# Nanobody edits against mannose-P-dolichol utilization defect 1 protein homolog

Target, a bilaterian mannose-P-dolichol utilization defect 1 protein homolog: MAASWVPAWLESLLLFLIPHSCIEELLVNFNIFHVECLKILISKVLGYGIILGSSIVKVPQVIKIVLARSAEGISIYGVLLELTAITNTLAYSYANKYPFSAYGEALFMLFQTAAIAFMVLYFQGKHAAAVGFLGCYAAILSYLLSGMAPMSLLATLHASGMPVVLVSKMIQAIANYRQGHTGQLSAITVFLLTLGSVARIFTSYQETGDSLLIMTYVVSSAANALIALQMVWYWNVSQKPKAE

Starting nanobody, numbered sequentially along the chain: QVQLQESGGGLVQAGGSLRLSCAASGHTDGLKVMGWFRQAPGKEREFVGAINWNNGRTSYADSVKDRFTISRDNAKNTVYLEMNNLKPEDTAVYYCAARYGGNIKGTGEDDFFYWGQGTQVTVSS

Structure prediction before any mutation:
């Protein structure tokens, strides 16, 4: 039980983030420099913040497709590649029993991305393929999350995403360099991706200690930082796509 | 709070084996990693190994790798250190420690929040 001046709702909220011992050290004893408790608190806040932000990241795209009743211009292969990477991250982290705060964004992005894949197939007139996709994906996901998949398979699948992400970001970086501007890239999106991936280095270190996860976010952070630096370097050219 | 109680220490001949236990009691919610440290007479306390409570992943110091094994029994809230092929340089007081973060590669004593009293292990030549 925390001190009597701590409201029950605040104590309940804080217990979601940190252990009771840390509530006592930080709020009752006012030891705001308790390093272990601060590391846990910061890691949980960052992790759940990333999860919250990702919970609706693709919703505008879903709404646009539904309202237009068309998925014109969206590559099914790109969507499936992204879904595969998200699924591999979720399956690997779930099998290792890492805290949800360390990987939970993958769950929400999985549903949003799968919905987009279904709608792309459905609005192309491939209704049987769309239903088949859901059945096949559910079967694959169930296998990967069942505990029957070997850890070596899950680690390999997750690791395979590192070169894909790196190549994708390098292609964007080369294009930015060659054209002398970052084009229609949103400054907010680029900086948030960089900050989020950097934050994930810390949260993965604190909550998992898994070298594979940490390396993944180090690679992502380096790639995102490069694009962010290009945004700053070409600022007067690409700051606002329609305001030149 | 959390109390850590080591047991199983004693005297053993070189090349022998010994199994240490560390039982955790009290408010153990939120603890993610259990670790073993040792301190030889006149030396600094050094990391021996650690185990993640939830997934069983382990990390060991290079000096004990392949000789020591850490395991857990979640039902008993107990962690074990099985020491094989013991050498006289393994003589030390062995401490159990616990922390909230899940990183098993954090080897510094500053990263561990709770500590046991220690148990003496003596390896005779």
């Amino acid at each position: 039980m925390a001190a009597s001046w701590v409201p029950a709702w605040l104590e309940s909220l804080l217990l979601f983030l940190i252990p009771h011992s840390c509530i006592e050290e930080l709020l009752v004893n006012f030891n705001i420099f308790h390093v272990e408790c601060l590391k846990i608190l910061i890691s949980k806040v960052l992790g759940y913040g990333i999860i919250l932000g990702s919970s609706i990241v693709k919703v505008p795209q879903v709404i646009k497709i539904v309202l237009a009743r068309s998925a014109e211009g969206i590559s099914i292969y790109g969507v499936l590649l992204e879904l595969t990477a998200i699924t591999n991250t979720l399956a690997y982290s779930y099998a290792n029993k890492y805290p949800f705060s360390a990987y939970g964004e993958a769950l929400f992005m999985l549903f949003q991305t799968a919905a987009i894949a279904f709608m792309v197939l459905y609005f192309q007139g491939k209704h049987a393929a769309a239903v088949g996709f859901l059945g096949c994906y559910a079967a694959i996901l169930s296998y990967l999350l069942s505990g029957m998949a070997p850890m070596s398979l899950l680690a390999t699948l997750h690791a395979s995403g590192m070169p894909v992400v790196l190549v994708s970001k390098m292609i964007q970086a080369i294009a930015n360099y060659r054209q002398g501007h970052t084009g229609q890239l949103s400054a907010i999106t680029v900086f948030l991706l960089t900050l989020g991936s950097v934050a994930r280095i810390f949260t993965s270190y604190q909550e998992t200690g898994d070298s594979l996860l940490i390396m993944t976010y180090v690679v992502s952070s380096a790639a995102n930082a490069l694009i962010a630096l290009q945004m700053v370097w070409y600022w007067n050219v690409s700051q606002k796509p329609k305001a030149e | 709070q959390v109390q850590l109680q080591e047991s199983g220490g004693g005297l053993v001949q070189a090349g022998g084996s010994l199994r240490l236990s560390c039982a955790a009691s009290g408010h153990t919610d939120g603890l993610k990693v259990m670790g073993w440290f040792r301190q030889a007479p006149g030396k600094e306390r050094e990391f021996v190994g650690a185990i993640n409570w939830n997934n069983g992943r382990t990390s060991y110091a290079d000096s004990v790798k392949d000789r020591f094994t850490i395991s857990r029994d979640n039902a008993k809230n107990t962690v074990y250190l099985e020491m094989n092929n013991l050498k006289p340089e393994d003589t030390a007081v062995y401490y159990c420690a616990a922390r909230y973060g899940g990183n098993i590669k954090g080897t510094g004593e500053d990263d561990f929040f709770y500590w046991g009293q220690g148990t003496q292990v003596t390896v005779s030549s």

All structures and binding effects described here are computed predictions, and none has been measured.

## 1. Tyr100→Ile

In the nanobody's CDR3, Tyr100 rests against target Pro19, Cys22, Glu36 and Ile40, and hydrogen-bonds to Ser21 and, through its backbone, Glu36. The mutant is predicted to bind more tightly and becomes the baseline. Isoleucine still meets Pro19, Glu36 and Ile40 but leaves Ser21 and Cys22, suggesting that nonpolar contact matters more here than the hydroxyl does.

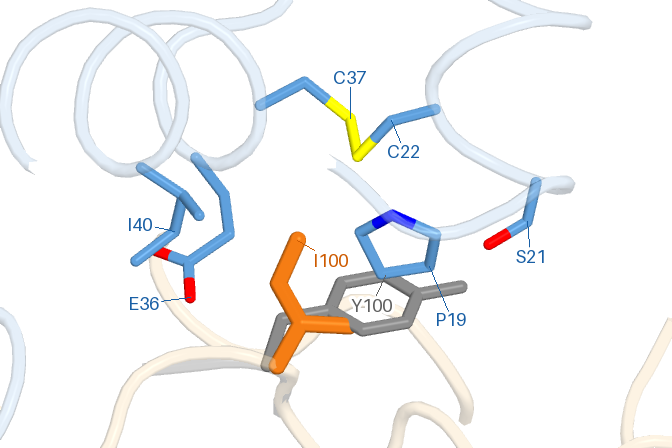
Tyr100→Ile near target Pro19, Ser21, Glu36 and Ile40, with the old side chain gray, the new one orange and target residues blue. Here and below, any dashes link polar atoms that lie close in one sampled model; the text follows the consensus of the predictions, so the two can differ.

## 2. Asn54→Leu + Arg99→Glu + Gly101→Leu + Gly102→Ile

Asn54 in CDR2 grazes target Lys97. In CDR3, Arg99 forms a salt bridge with target Glu36, while the Gly101 and Gly102 backbones hydrogen-bond to Glu36 and Gln206, respectively. Predicted affinity falls sharply, and the baseline stays. The mutant cannot be placed reliably, but putting a carboxylate opposite Glu36 is one plausible cause.

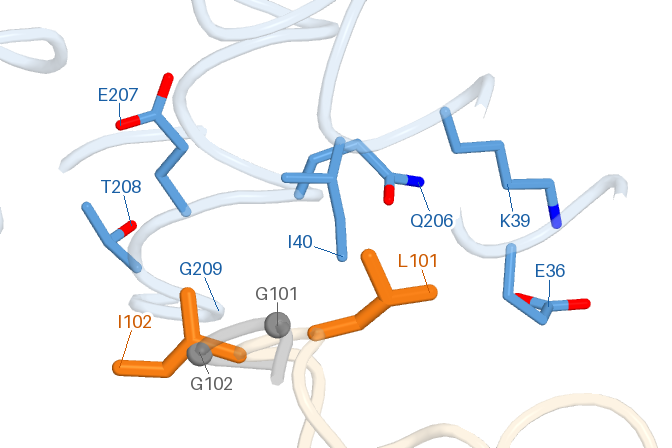
Gly102→Ile and Gly101→Leu near target Glu36, Lys39, Ile40 and Gln206.

## 3. Asn54→Phe + Arg57→Leu + Asp111→Gly

Asn54 lies at the edge of target Lys97, and its CDR2 neighbor Arg57 hydrogen-bonds to target Asn96 and pairs with Asp210. Asp111 in CDR3 bridges to target Lys39, close to the like-charged Glu36. The mutant scores far below the baseline and is dropped. No dependable binding arrangement emerges, possibly because charged partners disappear from both loops at once.

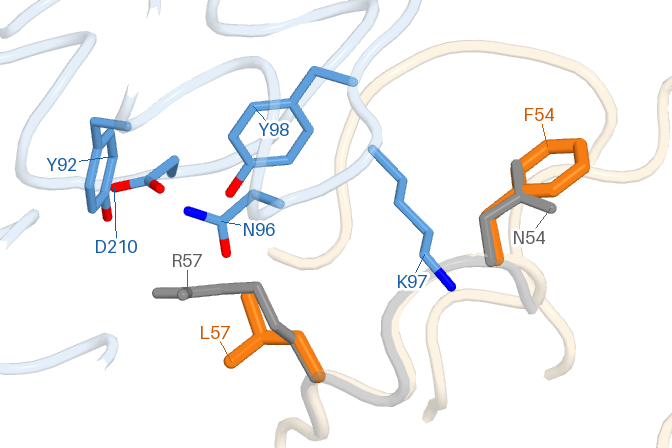
Asn54→Phe and Arg57→Leu, overlaid on the baseline pose, near target Asn96, Lys97, Tyr98 and Asp210.

## 4. Asn52→Phe + Gly101→Leu + Gly106→Ser + Tyr114→Trp

Asn52 in CDR2 and Gly106 in CDR3 have no lasting target contacts. The Gly101 backbone bonds to target Glu36, and Tyr114 in CDR3 hydrogen-bonds to target Ser21. Together the edits are predicted to stabilize the complex, and all are carried forward.

Leu101 keeps the backbone bond and fits against target Glu36, Lys39, Ile40 and Gln206. Phe52 meets target Tyr98, Trp114 leans on Ser21, and Ser106 brushes Tyr205. Binder Arg57 loses Asn96 and Asp210, while binder His27 and Asp29 reach target His20, and Gln1 reaches Glu24. Added nonpolar burial probably helps, although no edit is isolated. Leu101 was also in mutant 2, so it seems unlikely to explain that loss alone.

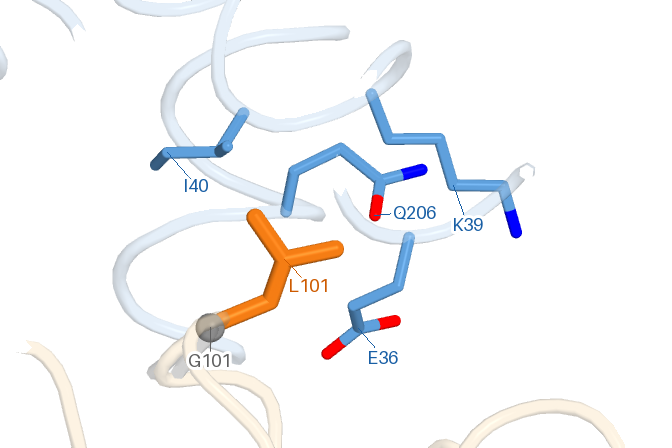
Gly101→Leu among target Glu36, Lys39, Ile40 and Gln206.

## 5. Asp29→Arg + Gly30→Trp + Arg57→Lys + Leu101→Phe

In CDR1, Asp29 hydrogen-bonds to target His20 and Gly30 skims Pro19. Arg57 now bonds to target Tyr98 and the Thr208 backbone, and Leu101 sits among Glu36, Lys39, Ile40 and Gln206. This mutant is predicted to bind more weakly, leaving the baseline in place.

Trp30 covers target Leu17, Ile18 and Pro19, Arg29 bonds to the Leu15 backbone, and Lys57 retains only Tyr98. Phe101 loses Glu36, as does the salt bridge from binder Arg99. The new CDR1 contacts apparently do not make up for the looser hold on Glu36.

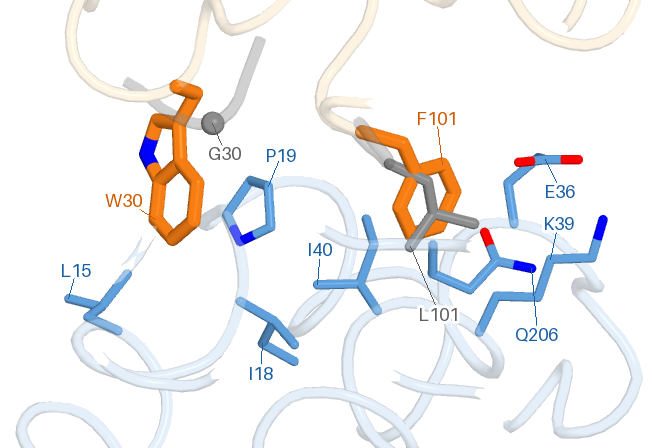
Leu101→Phe and Gly30→Trp near target Ile18, Pro19, Glu36, Ile40 and Gln206.

## 6. Lys105→Tyr + Asp111→Glu + Phe113→Leu + Trp114→Tyr

Within CDR3, Lys105 hydrogen-bonds to target Ser211, Asp111 lightly contacts Glu36 and Lys39, Phe113 lies against His34 and Glu36, and Trp114 against Ser21. The edits are predicted to diminish binding greatly and are discarded. The mutant's position is uncertain, so contacts cannot explain the loss, though an aromatic ring may be a poor replacement for the flexible lysine.

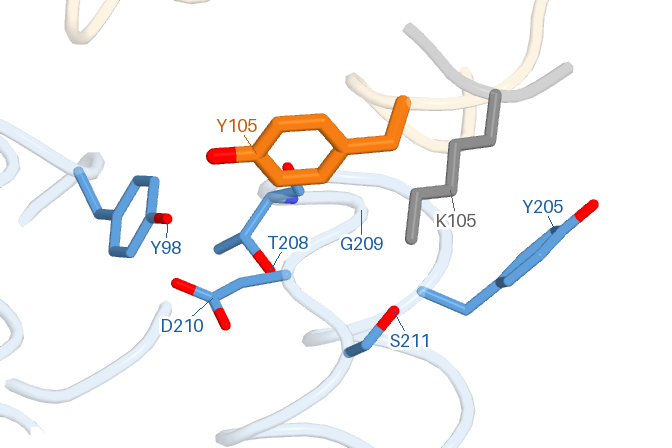
Lys105→Tyr, overlaid on the baseline pose, near target Tyr205, Asp210 and Ser211.

## 7. Phe52→Glu + Arg99→Asn + Leu101→Phe + Asp111→Tyr

Phe52 contacts target Tyr98, Arg99 pairs with Glu36, Leu101 occupies the patch around Ile40, and Asp111 just reaches Glu36 and Lys39. Predicted affinity falls steeply, so the baseline is kept. Without a trustworthy model the cause is open, but asparagine cannot form the salt bridge and glutamate offers Tyr98 little nonpolar surface.

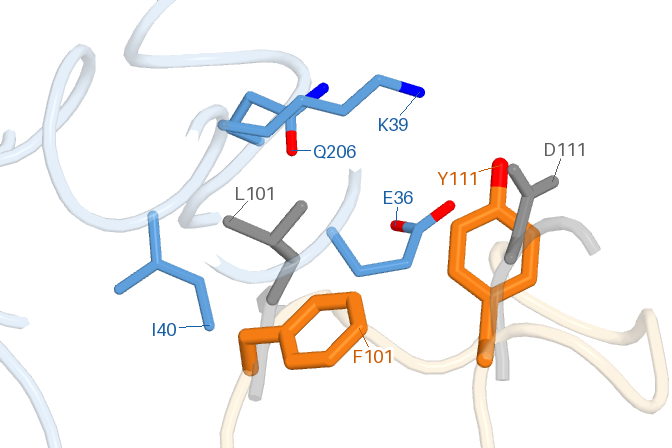
Leu101→Phe and Asp111→Tyr near target Glu36, Lys39, Ile40 and Gln206.

## 8. Gly30→Asn + Ile100→Phe + Leu101→Ile + Asn103→Ser

Gly30 is marginally in contact with target Pro19. Ile100 and Leu101 both meet target Ile40 and bond to Glu36 through their backbones, while Asn103 in CDR3 hydrogen-bonds to target Tyr205 and Gln206 and touches Gly209. The mutant is predicted to bind much more weakly and is set aside. Its docking is unresolved; serine may be too short to replace the asparagine, and β-branching at 101 may disturb the loop.

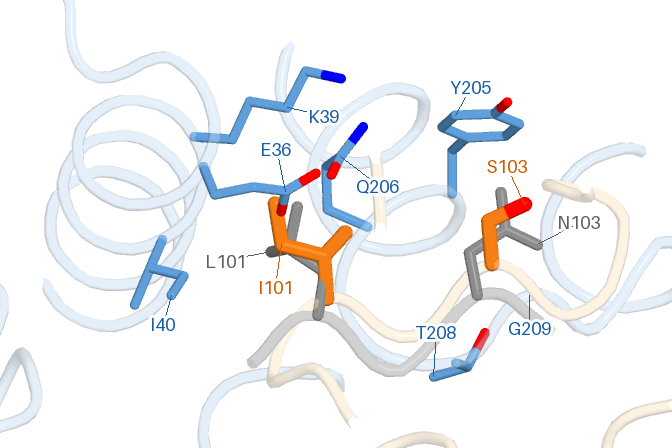
Asn103→Ser and Leu101→Ile near target Ile40, Tyr205, Gln206 and Gly209.

## 9. Asp29→Leu + Arg99→Lys + Gly102→Val

Asp29 bonds to target His20, Arg99 pairs with Glu36, and Gly102 makes a backbone-to-backbone hydrogen bond with Gln206. These edits are predicted to destabilize the complex severely, and none is kept. No clear binding mode remains. Lysine preserves the charge, so the loss may reflect a need for arginine's shape, the removal of glycine's backbone freedom, or the CDR1 edit.

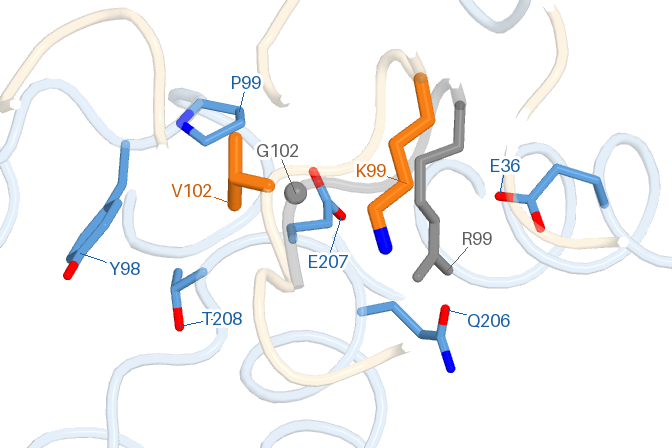
Gly102→Val and Arg99→Lys near target Glu36, Pro99 and Gln206.

## 10. Asn54→Asp

Asn54 now lies against target Lys97 and hydrogen-bonds to its backbone. The mutant scores below the baseline, which is retained. Asp54 makes only glancing contact with Lys97, and the distant bond from binder Gln1 to target Glu24 also disappears. Although an acid beside a lysine looks attractive, the useful group is probably the amide, which can donate a hydrogen bond to a backbone carbonyl.

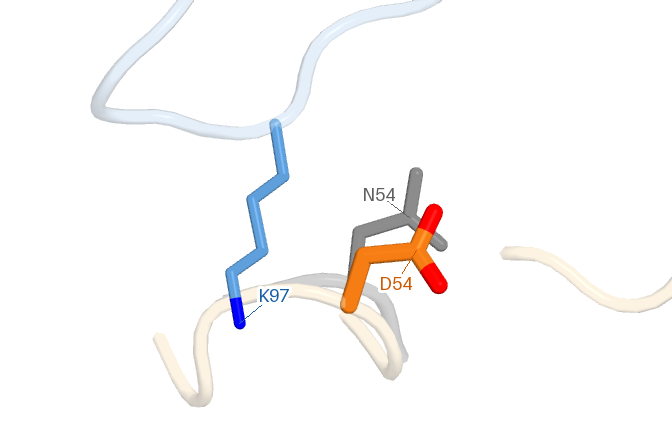
Asn54→Asp beside target Lys97.

## 11. Asn55→Arg + Gly102→Tyr + Ser106→Arg

Asn55 in CDR2 hydrogen-bonds to the backbone of target Asn96, Gly102 to that of Gln206, and Ser106 brushes Tyr205. A large fall in affinity is predicted, and the baseline holds.

Tyr102 keeps the backbone bond and adds contacts with target Pro99, Glu207 and Thr208. Arg55 lies on Asn96 and Met151 without the former hydrogen bond, and Arg106 finds no steady partner. Binder Phe52 loses Tyr98, while Asn54 and Asn103 lose their bonds to the Lys97 and Tyr205 backbones. The added bulk seems to displace neighboring contacts.

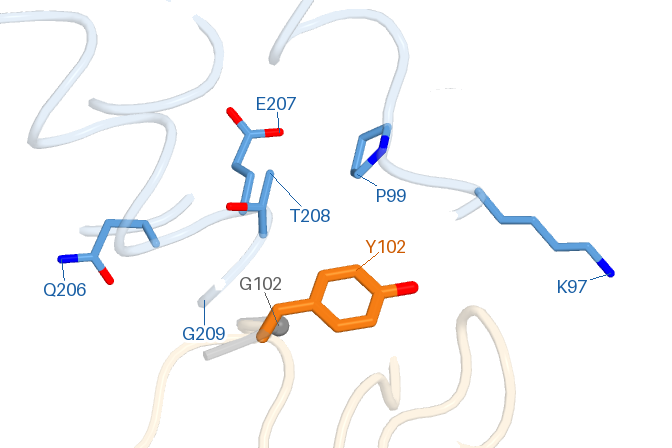
Gly102→Tyr near target Pro99, Gln206, Glu207 and Thr208.

## 12. His27→Leu + Asn55→Ala + Arg57→Tyr + Phe113→Lys

His27 in CDR1 touches target His20, Asn55 bonds to Asn96, Arg57 to Tyr98 and Thr208, and Phe113 rests on His34 and Glu36. The combination is predicted to diminish binding markedly and is not adopted. Its placement is too uncertain to interpret, although disrupted CDR2 hydrogen bonding could contribute.

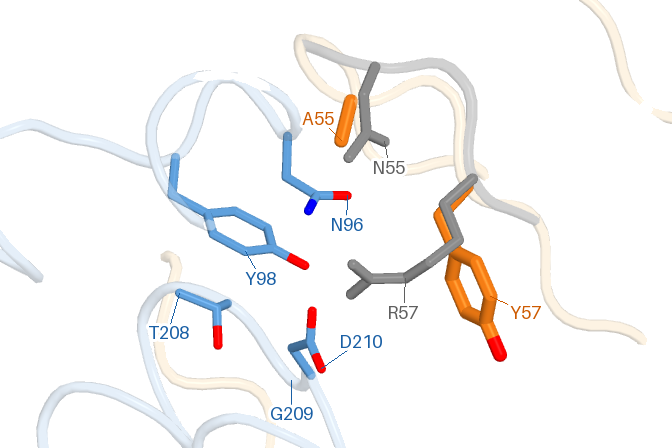
Arg57→Tyr and Asn55→Ala, overlaid on the baseline pose, near target Asn96, Tyr98 and Thr208.

## 13. Asp111→Glu

Asp111 sits at the fringe of target Glu36 and Lys39. Predicted affinity is essentially unchanged, and the baseline keeps aspartate. The longer acid makes the same faint contacts, so this edit alone is unlikely to account for the loss in mutant 6.

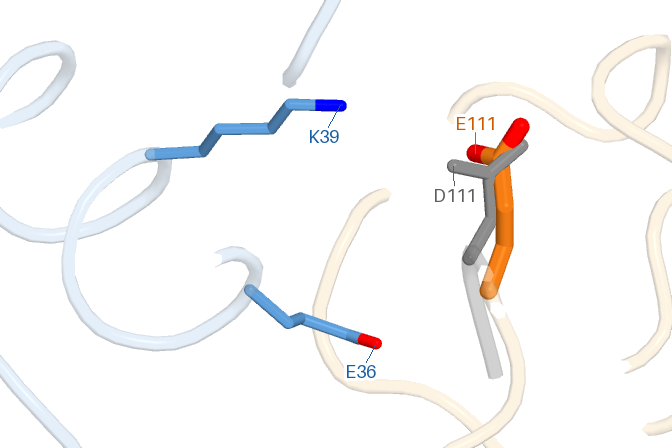
Asp111→Glu beside target Glu36 and Lys39.

## 14. Ile100→Tyr + Glu109→Pro + Phe113→Leu

Ile100 contacts target Pro19, Glu36, Cys37 and Ile40, Glu109 in CDR3 has no persistent partner, and Phe113 meets target His34 and Glu36. Predicted affinity rises, making this mutant the baseline.

Tyr100 touches Pro19 and Ile40, Leu113 retains Glu36, and Pro109 stays clear of the target. Binder Lys32 gains target Pro99, while the CDR1 contacts with His20 vanish. These contacts do not readily explain the gain. Proline may stiffen CDR3, or removing an acid may suit a site containing Glu36 and Asp210. Given mutant 1, the restored tyrosine either depends on its new context or is offset by the other edits.

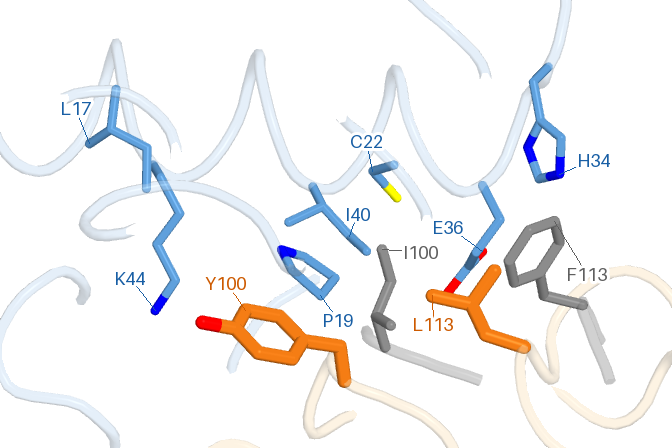
Ile100→Tyr and Phe113→Leu near target Pro19, His34, Glu36 and Ile40.

## 15. Phe52→Arg + Leu101→Gly + Asp111→Glu

Phe52 lies against target Tyr98, Leu101 contacts Lys39, Ile40 and Gln206, and Asp111 again bridges to Lys39 near Glu36. The mutant scores far below the baseline and is not retained. No reliable complex is obtained. Since Asp111→Glu was neutral on the previous baseline, losing the hydrophobic side chains at 52 and 101 is the likelier cause.

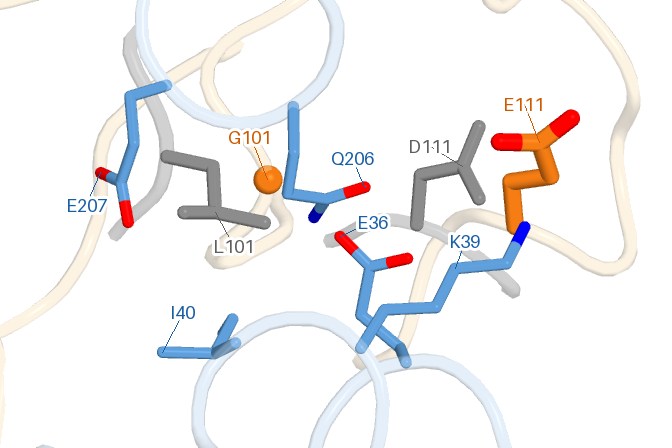
Leu101→Gly and Asp111→Glu near target Glu36, Lys39, Ile40 and Gln206.

## Final design and target preferences

The best design overall is mutant 14: QVQLQESGGGLVQAGGSLRLSCAASGHTDGLKVMGWFRQAPGKEREFVGAIFWNNGRTSYADSVKDRFTISRDNAKNTVYLEMNNLKPEDTAVYYCAARYLGNIKSTGPDDFLWWGQGTQVTVSS

It differs from the start by Asn52→Phe + Gly101→Leu + Gly106→Ser + Glu109→Pro + Phe113→Leu + Tyr114→Trp. It is predicted to bind much more tightly than the starting nanobody, with moderate confidence in the modelled interface.

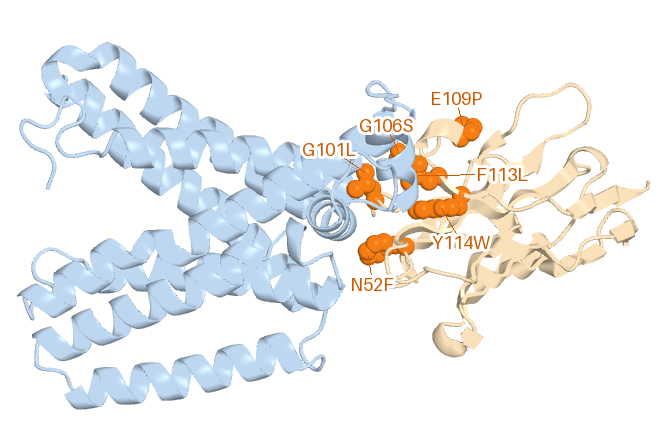
The final complex, with the target pale blue, the binder pale orange and side chains that differ from the start as orange spheres.

The predictions favor an interface centered on binder residues 99–103. Arg99 supplies a positive charge to target Glu36. Position 100 takes isoleucine or tyrosine, depending on context, against target Pro19 and Ile40, and leucine at 101 covers Lys39, Ile40 and Gln206. Gly102 and Asn103 hydrogen-bond to the target backbone at Tyr205 and Gln206. Further along CDR3, binder 111 accepts either acid near target Lys39, while Leu113 and Trp114 provide nonpolar contact with target Glu36 and Pro19.

In CDR2, the predictions favor an aromatic ring at 52 and Arg57 beside target Tyr98, with asparagines at 54 and 55 bonding to the backbone of target Lys97 and Asn96.

They disfavor aspartate at binder position 54, the only edit predicted to weaken binding when made alone. Replacing Arg99 or Gly102, placing a charge at 52, or exchanging Leu101 also accompanies predicted losses each time, though always alongside other edits, so these cautions are less certain.